Researcher: This site on the bacterial ribonuclease VapC mixes aromatic rings and small helical side chains with charges of both signs. How does a nanobody cover the greasy parts while accommodating polar groups that would otherwise sit in water?

The target: MLVDTNIVSYFFRKDTRAAFYEPHVKGKTLFISFITVAELYKWPLERNWSDENKQRLIQYMRSYAVLPFDDQLAWKWAELTVAAKKAGNELSWADSWIAATALRHNLPLVTHNGKHFGKVPGVTLISENRENV

The starting nanobody, numbered sequentially rather than by an antibody scheme: EVQLVESGGGLVQAGESLRLSCAASGSSISTYIPGWYRQPPGKQREGVAAINEDGNVEYAESVKGRFAISKANAKNTVYLQMNSLRPEDTAVYYCKVFNNFDSYWGQGTQVTVSS

The predicted pose of the binder on its target:
Amino acid sequence: MLVDTNIVSYFFRKDTRAAFYEPHVKGKTLFISFITVAELYKWPLERNWSDENKQRLIQYMRSYAVLPFDDQLAWKWAELTVAAKKAGNELSWADSWIAATALRHNLPLVTHNGKHFGKVPGVTLISENRENV
Amino acid sequence: EVQLVESGGGLVQAGESLRLSCAASGSSISTYIPGWYRQPPGKQREGVAAINEDGNVEYAESVKGRFAISKANAKNTVYLQMNSLRPEDTAVYYCKVFNNFDSYWGQGTQVTVSS
């Protein structure tokens, strides 16, 4: 399964919303996009974390398999972005790369923002946000 | 290692209340996220309520305002107060606790709400 940045954050912070996603992800191989890695690394810098807290996050992120950038991902992103603009359903920069990663690797996407991704053809969504049904 | 035992389930009429209890043993649950889940007949297990270390709570929309989760760390116990019960609340109710490393389920307790 591909998980987005918010889902990783919920588990790391022990947010109560993690309880609604944990049954979906327990015992599965969990992937994150390269953009999720970048977003998570930005968090300690914005918050001026101690070295110990940065290392806790880095160690926790080792629970996820990173899907790196490649040319096939770039093509998928371009196709998705052009189609979304033509349909009036443009995604944010980070969400567009996450959606492209899910399509590139044919992975279900676990997200709390399923409404944003729900208009992307071919993405299988798992979301516990009521607005996503 | 944590073992969980649910109790308080049963048969009730619509509009009535039940209180579920989940007694934990083996280790303290104070550093876990406790939650209640349910499996309606013929459906997948779904999240109902959760409470974290700070006392923050989250509910499924279908139960918000009718159900209340609480915990007593001194008793190593999690509770679910279920008010204004409806037939669609009929399910096996499960207690679970988890953190980043471990998760533990209870055996489940049946709640049946007749009209």
């Amino acid at each position: 399964m591909l998980v987005d940045t918010n889902i990783v954050s919920y588990f790391f912070r022990k947010d109560t919303r993690a309880a609604f996603y944990e049954p979906h992800v327990k015992g599965k191989t969990l992937f994150i996009s390269f953009i999720t890695v970048a977003e998570l690394y930005k968090w300690p810098l914005e918050r001026n974390w101690s070295d110990e807290n940065k290392q806790r996050l880095i160690q926790y992120m080792r629970s996820y398999a990173v899907l790196p950038f490649d040319d096939q991902l770039a093509w998928k992103w371009a196709e998705l972005t052009v189609a979304a603009k033509k349909a009036g359903n443009e995604l944010s920069w980070a969400d567009s790369w996450i959606a492209a990663t899910a399509l590139r690797h044919n992975l279900p996407l676990v997200t709390h923002n399923g409404k944003h991704f729900g208009k992307v053809p071919g993405v299988t969504l798992i979301s516990e946000n009521r607005e996503n049904v | 290692e944590v073992q969980l035992v649910e109790s308080g389930g049963g048969l009730v009429q619509a509009g009535e209340s039940l209180r579920l209890s989940c007694a934990a043993s083996g280790s303290s649950i104070s550093t876990y996220i406790p939650g209640w889940y349910r499996q309606p007949p013929g459906k997948q297990r779904e999240g109902v309520a959760a409470i974290n270390e700070d006392g923050n709570v989250e509910y499924a929309e279908s139960v918000k305002g009718r159900f209340a989760i609480s915990k007593a760390n001194a008793k190593n116990t999690v509770y679910l107060q279920m008010n204004s019960l409806r037939p669609e609340d009929t399910a096996v109710y499960y207690c679970k606790v988890f953190n980043n490393f471990d998760s533990y389920w209870g055996q489940g307790t049946q709640v049946t709400v007749s009209s």

Modeller: The structures here are computed, and every effect on binding is a prediction drawn from them, not a measurement. At the start, the binder's CDR1 meets target K14, CDR2 lies against T16, and CDR3 reaches F11, A18, A19, E22 and Y60. Framework Y37 hydrogen-bonds to the backbone of target A19.

Researcher: The binder's F98, in CDR3, rests against target F11, A18, A19 and E22. Where does F98->V stand relative to the starting design?

Modeller: Far behind in predicted binding, with no reliable placement on the target. Valine is probably too short to span the patch that the ring covers.

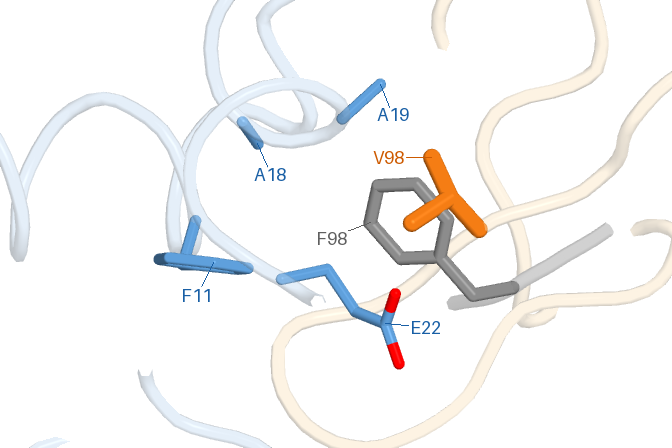
F98->V beside target F11, A18, A19 and E22, with the old side chain gray, the new one orange and target residues blue. Throughout, dashed lines are the polar contacts of just the one model drawn; the text counts only contacts that most of the models share.

Researcher: CDR3's D102 grazes target K26. What happens with F98->N/D102->Q, which also replaces that ring?

Modeller: Predicted binding gets much weaker, and the docking is uncertain. A small polar amide seems ill suited to the ring's patch, though either substitution could contribute.

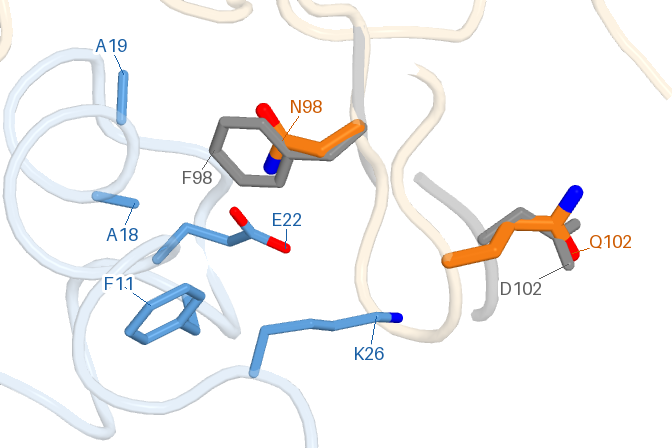
F98->N/D102->Q laid onto the earlier design's pose, with target F11, A18, A19, E22 and K26.

Researcher: E58 in CDR2 lies against target T16, R17 and F20, while S103 in CDR3 brushes E22 and K26. What is the expected outcome of E58->Y/S103->Q?

Modeller: Probably diminished binding, without a dependable pose. Both side chains grow and may crowd the interface, but this step cannot separate them.

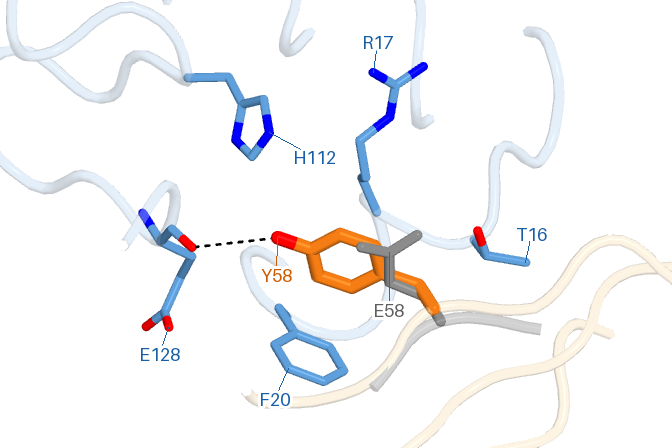
E58->Y with target T16, R17, F20, H112 and E128.

Researcher: F101 in CDR3 only skims target K26. Does F101->I make a better or a worse binder?

Modeller: A better one, as modelled. I101 has no lasting contact with the target, so the contacts leave the gain unexplained. This becomes the incumbent, the best design so far, on which the next step builds.

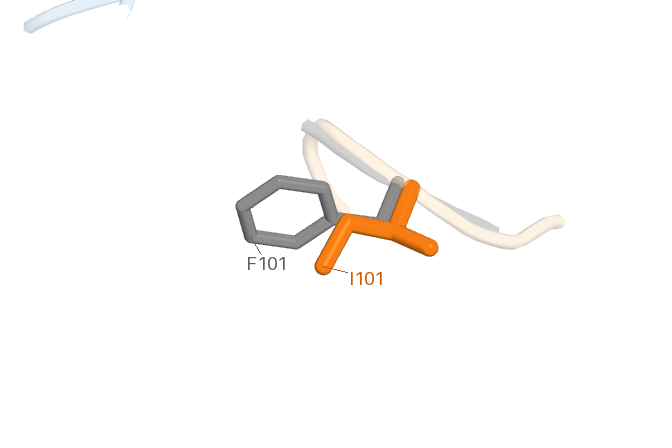
F101->I, with no target residue close enough to draw.

Researcher: Back to the binder's F98, over target F11, A18, A19 and E22. Is F98->L expected to enhance or reduce affinity?

Modeller: It is expected to reduce it. Leucine keeps A18 and E22 but loses F11 and A19, suggesting incomplete coverage in this design. The incumbent stays.

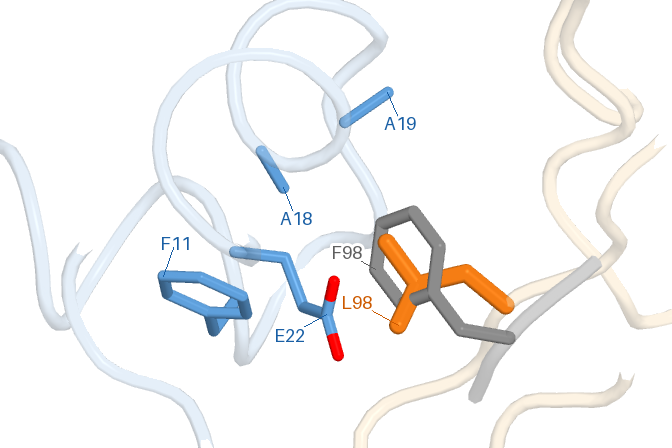
F98->L with target F11, A18, A19 and E22.

Researcher: I33 in CDR1 touches target K14, and N100 in CDR3 touches Y60. Where does I33->V/N100->Q stand against the incumbent?

Modeller: Ahead, by prediction, and both substitutions carry forward. V33 still touches K14, while Q100 hydrogen-bonds to the backbone of target F12 and contacts K14 and Y60. The binder's E53 also gains a salt bridge to K14. Glutamine's extra methylene plausibly brings its amide within reach of the backbone, but the credit belongs to the pair.

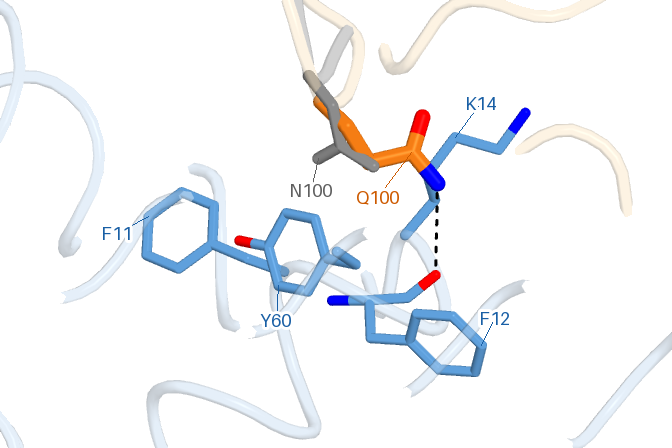
N100->Q with target F11, F12, K14 and Y60.

Researcher: K96 in CDR3 forms a salt bridge with target E22. What happens if we go with K96->G?

Modeller: Predicted binding improves, and the glycine is kept. It makes no persistent contact itself, but the binder's S103 gains a backbone hydrogen bond to target K26, and framework W105 settles against P23 and K26. Removing the long side chain may let these neighbours approach. An exposed salt bridge can also be worth little, since both charges give up water to form it.

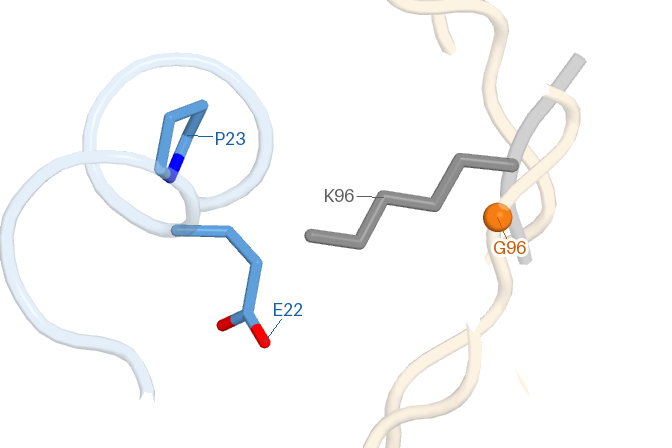
K96->G with target E22 and P23.

Researcher: What should we expect from F98->P, at the binder ring that meets target F11, A18, A19 and E22?

Modeller: Probably much diminished binding, and no convincing complex emerges. Proline lacks the ring's reach and restricts the backbone, either of which could upset CDR3.

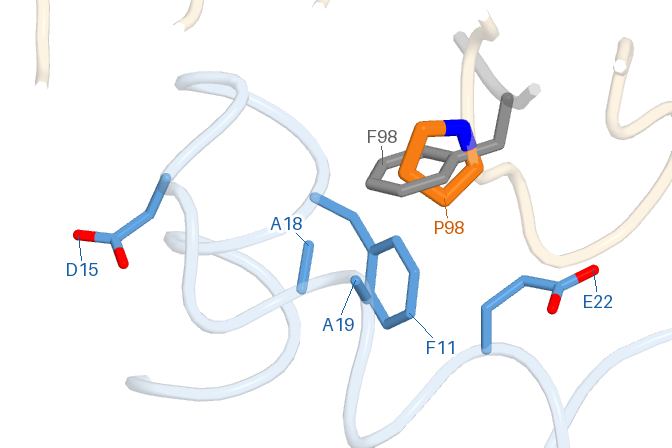
F98->P with target F11, D15, A18, A19 and E22.

Researcher: P34 in CDR1 has no regular target contact. The binder's Q100 bonds to the F12 backbone and touches F12, K14 and Y60. Is P34->K/Q100->N a better or a worse binder?

Modeller: Neither; it is predicted to be comparable, so the incumbent stays. K34 finds no steady partner, and N100 retains only Y60. The binder also loses the E53 bridge to K14, the S103 backbone bond to K26 and the W105 contact with P23. Either those interactions matter less than they appear to, or K34 somehow compensates.

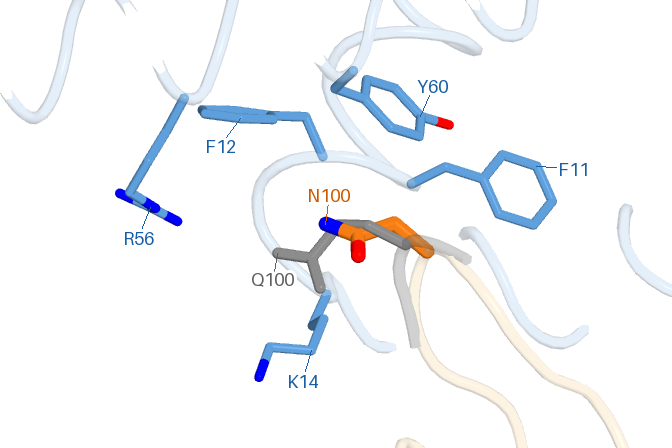
Q100->N with target F11, F12, K14, R56 and Y60.

Researcher: The binder's P34 still sits clear of the target, and N56 in CDR2 lightly touches T16. Is P34->A/N56->D expected to enhance or reduce affinity?

Modeller: It is expected to enhance it, and the pair joins the incumbent. A34 stays clear and D56 remains marginal at T16. Meanwhile the binder's E58 loses T16, S103 loses its backbone bond to K26, and W105 loses P23. The contacts do not account for the gain; backbone freedom or charge might.

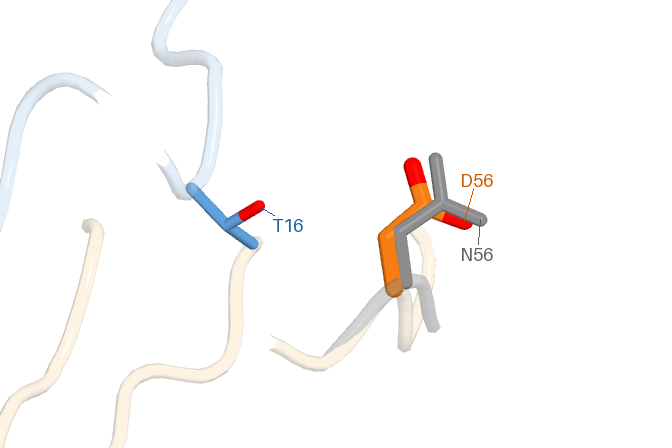
N56->D with target T16.

Researcher: Where does F98->Y stand, adding a hydroxyl to the binder ring that covers target F11, A18, A19 and E22?

Modeller: Far behind the incumbent in predicted binding. Yet tyrosine keeps those contacts and hydrogen-bonds to the A19 backbone. The binder's E58 regains T16 and forms a salt bridge with target R130, while its K64 comes near that same positive arginine. Burying the hydroxyl or that repulsion may be costly, but the contacts do not clearly explain so large a drop.

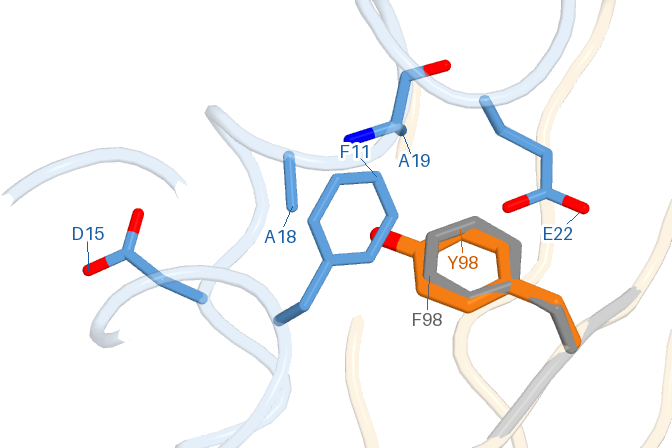
F98->Y with target F11, D15, A18, A19 and E22.

Researcher: N52 in CDR2 bonds to the backbone of target K14 and touches T16. The binder's Q100 bonds to the F12 backbone, alongside K14 and Y60. What happens with N52->E/Q100->F?

Modeller: Modelled binding gets much weaker, with no trustworthy pose. Neither new side chain can donate a hydrogen bond as an amide does, which may matter, although their separate effects are unknown.

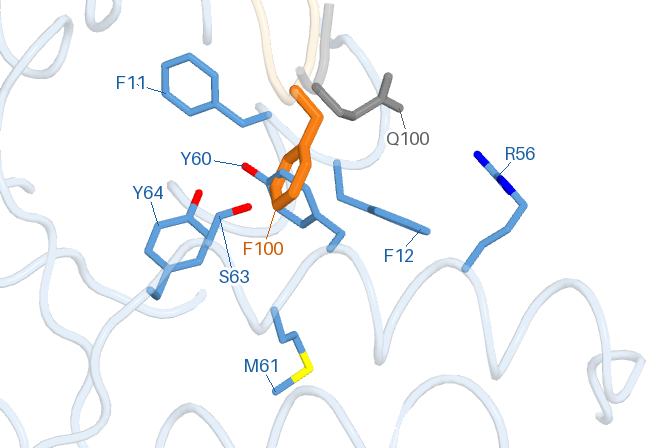
Q100->F laid onto the earlier design's pose, with target F11, F12, R56, Y60, M61, S63 and Y64.

Researcher: The binder's F98 still meets target F11, A18, A19 and E22. What is the expected outcome of F98->L in the present incumbent?

Modeller: Probably unchanged binding, so phenylalanine stays. This time leucine reaches the whole patch. The binder regains the S103 backbone bond to K26 and the W105 contact with P23, but loses the N52 bond to K14. The intervening substitutions may let a smaller hydrophobic group seat properly, so a result in one background need not hold in another.

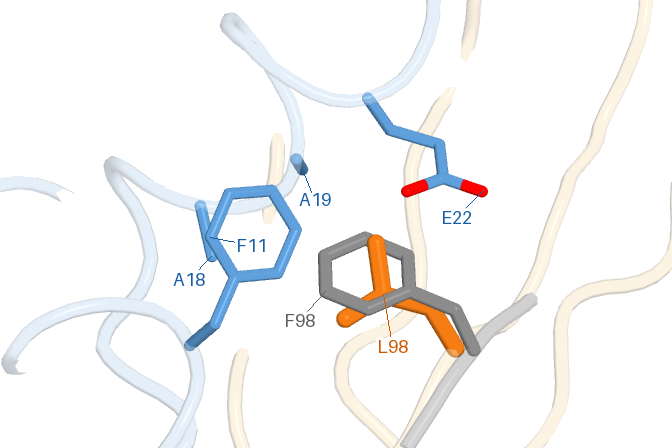
F98->L with target F11, A18, A19 and E22.

Researcher: Does F98->H, replacing the ring on that same patch, give a better or a worse binder?

Modeller: A worse one, the prediction says. Histidine holds target A19 and E22 but loses F11 and A18. Its smaller, more polar ring probably covers the nonpolar surface poorly.

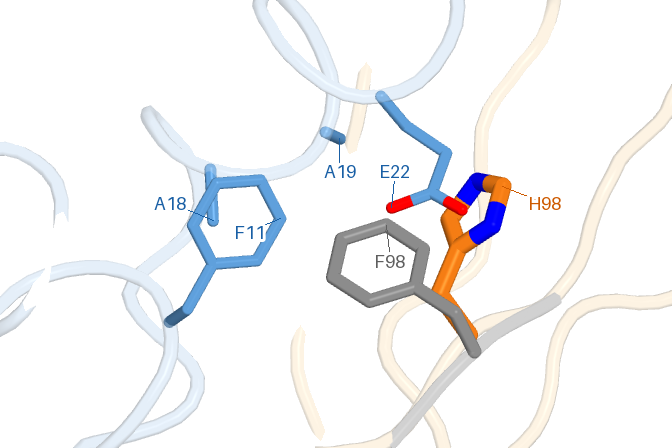
F98->H with target F11, A18, A19 and E22.

Researcher: The binder's S103 now hydrogen-bonds to target E22 and K26. Is S103->E expected to enhance or reduce affinity?

Modeller: It is expected to reduce it, and serine stays. The bonds give way to a carboxylate close to target E22, a likely repulsion. The binder's R45 and K64 also approach like charges, at target K26 and R130 respectively.

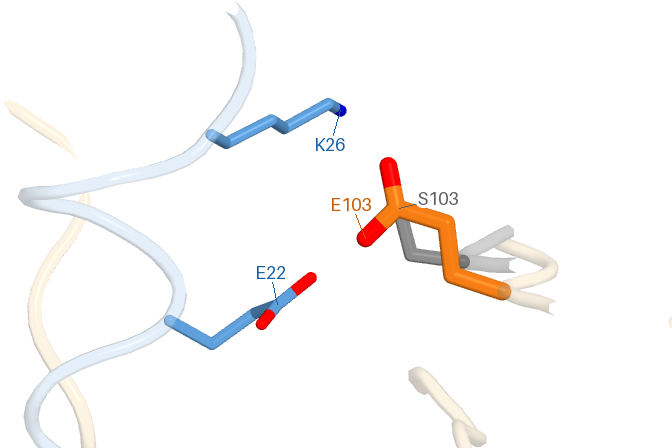
S103->E with target E22 and K26.

Researcher: Which design is best overall?

Modeller: The incumbent carrying I33->V/P34->A/N56->D/K96->G/N100->Q/F101->I. It is predicted to bind far better than the start, with a confidently modelled interface.

Its sequence: EVQLVESGGGLVQAGESLRLSCAASGSSISTYVAGWYRQPPGKQREGVAAINEDGDVEYAESVKGRFAISKANAKNTVYLQMNSLRPEDTAVYYCGVFNQIDSYWGQGTQVTVSS

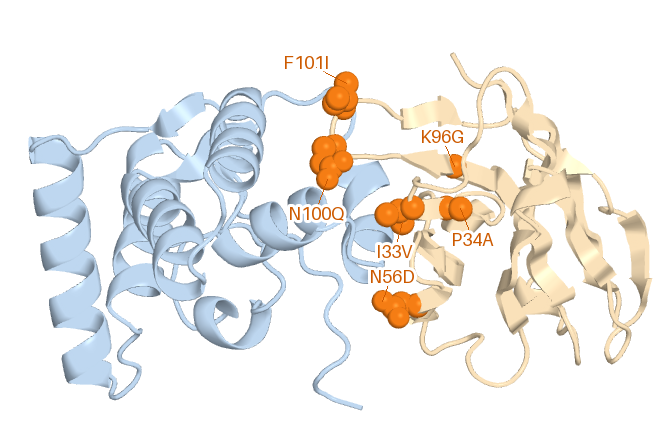
The whole final complex, with the target pale blue, the binder pale orange and side chains that differ from the start as orange spheres.

Researcher: What does this target want from a binder?

Modeller: The predictions favor a sizeable nonpolar side chain at binder position 98, covering target F11, A18, A19 and E22. Phenylalanine is the dependable choice, and leucine matches it only in the later background. Valine, proline, histidine and tyrosine all fare worse.

Around it, the favored design offers hydrogen bonds to the target's backbone, from Y37 to A19, N52 to K14 and Q100 to F12, though asparagine at 100 is tolerated alongside K34. Target K14 is also met by the binder's T31, V33 and acidic E53.

Near target E22 and K26, the predictions favor small, uncharged residues, with glycine at binder position 96, serine at 103 and room for W105. They argue against placing an acid beside E22, and against judging a substitution solely by the salt bridges or hydrogen bonds it adds.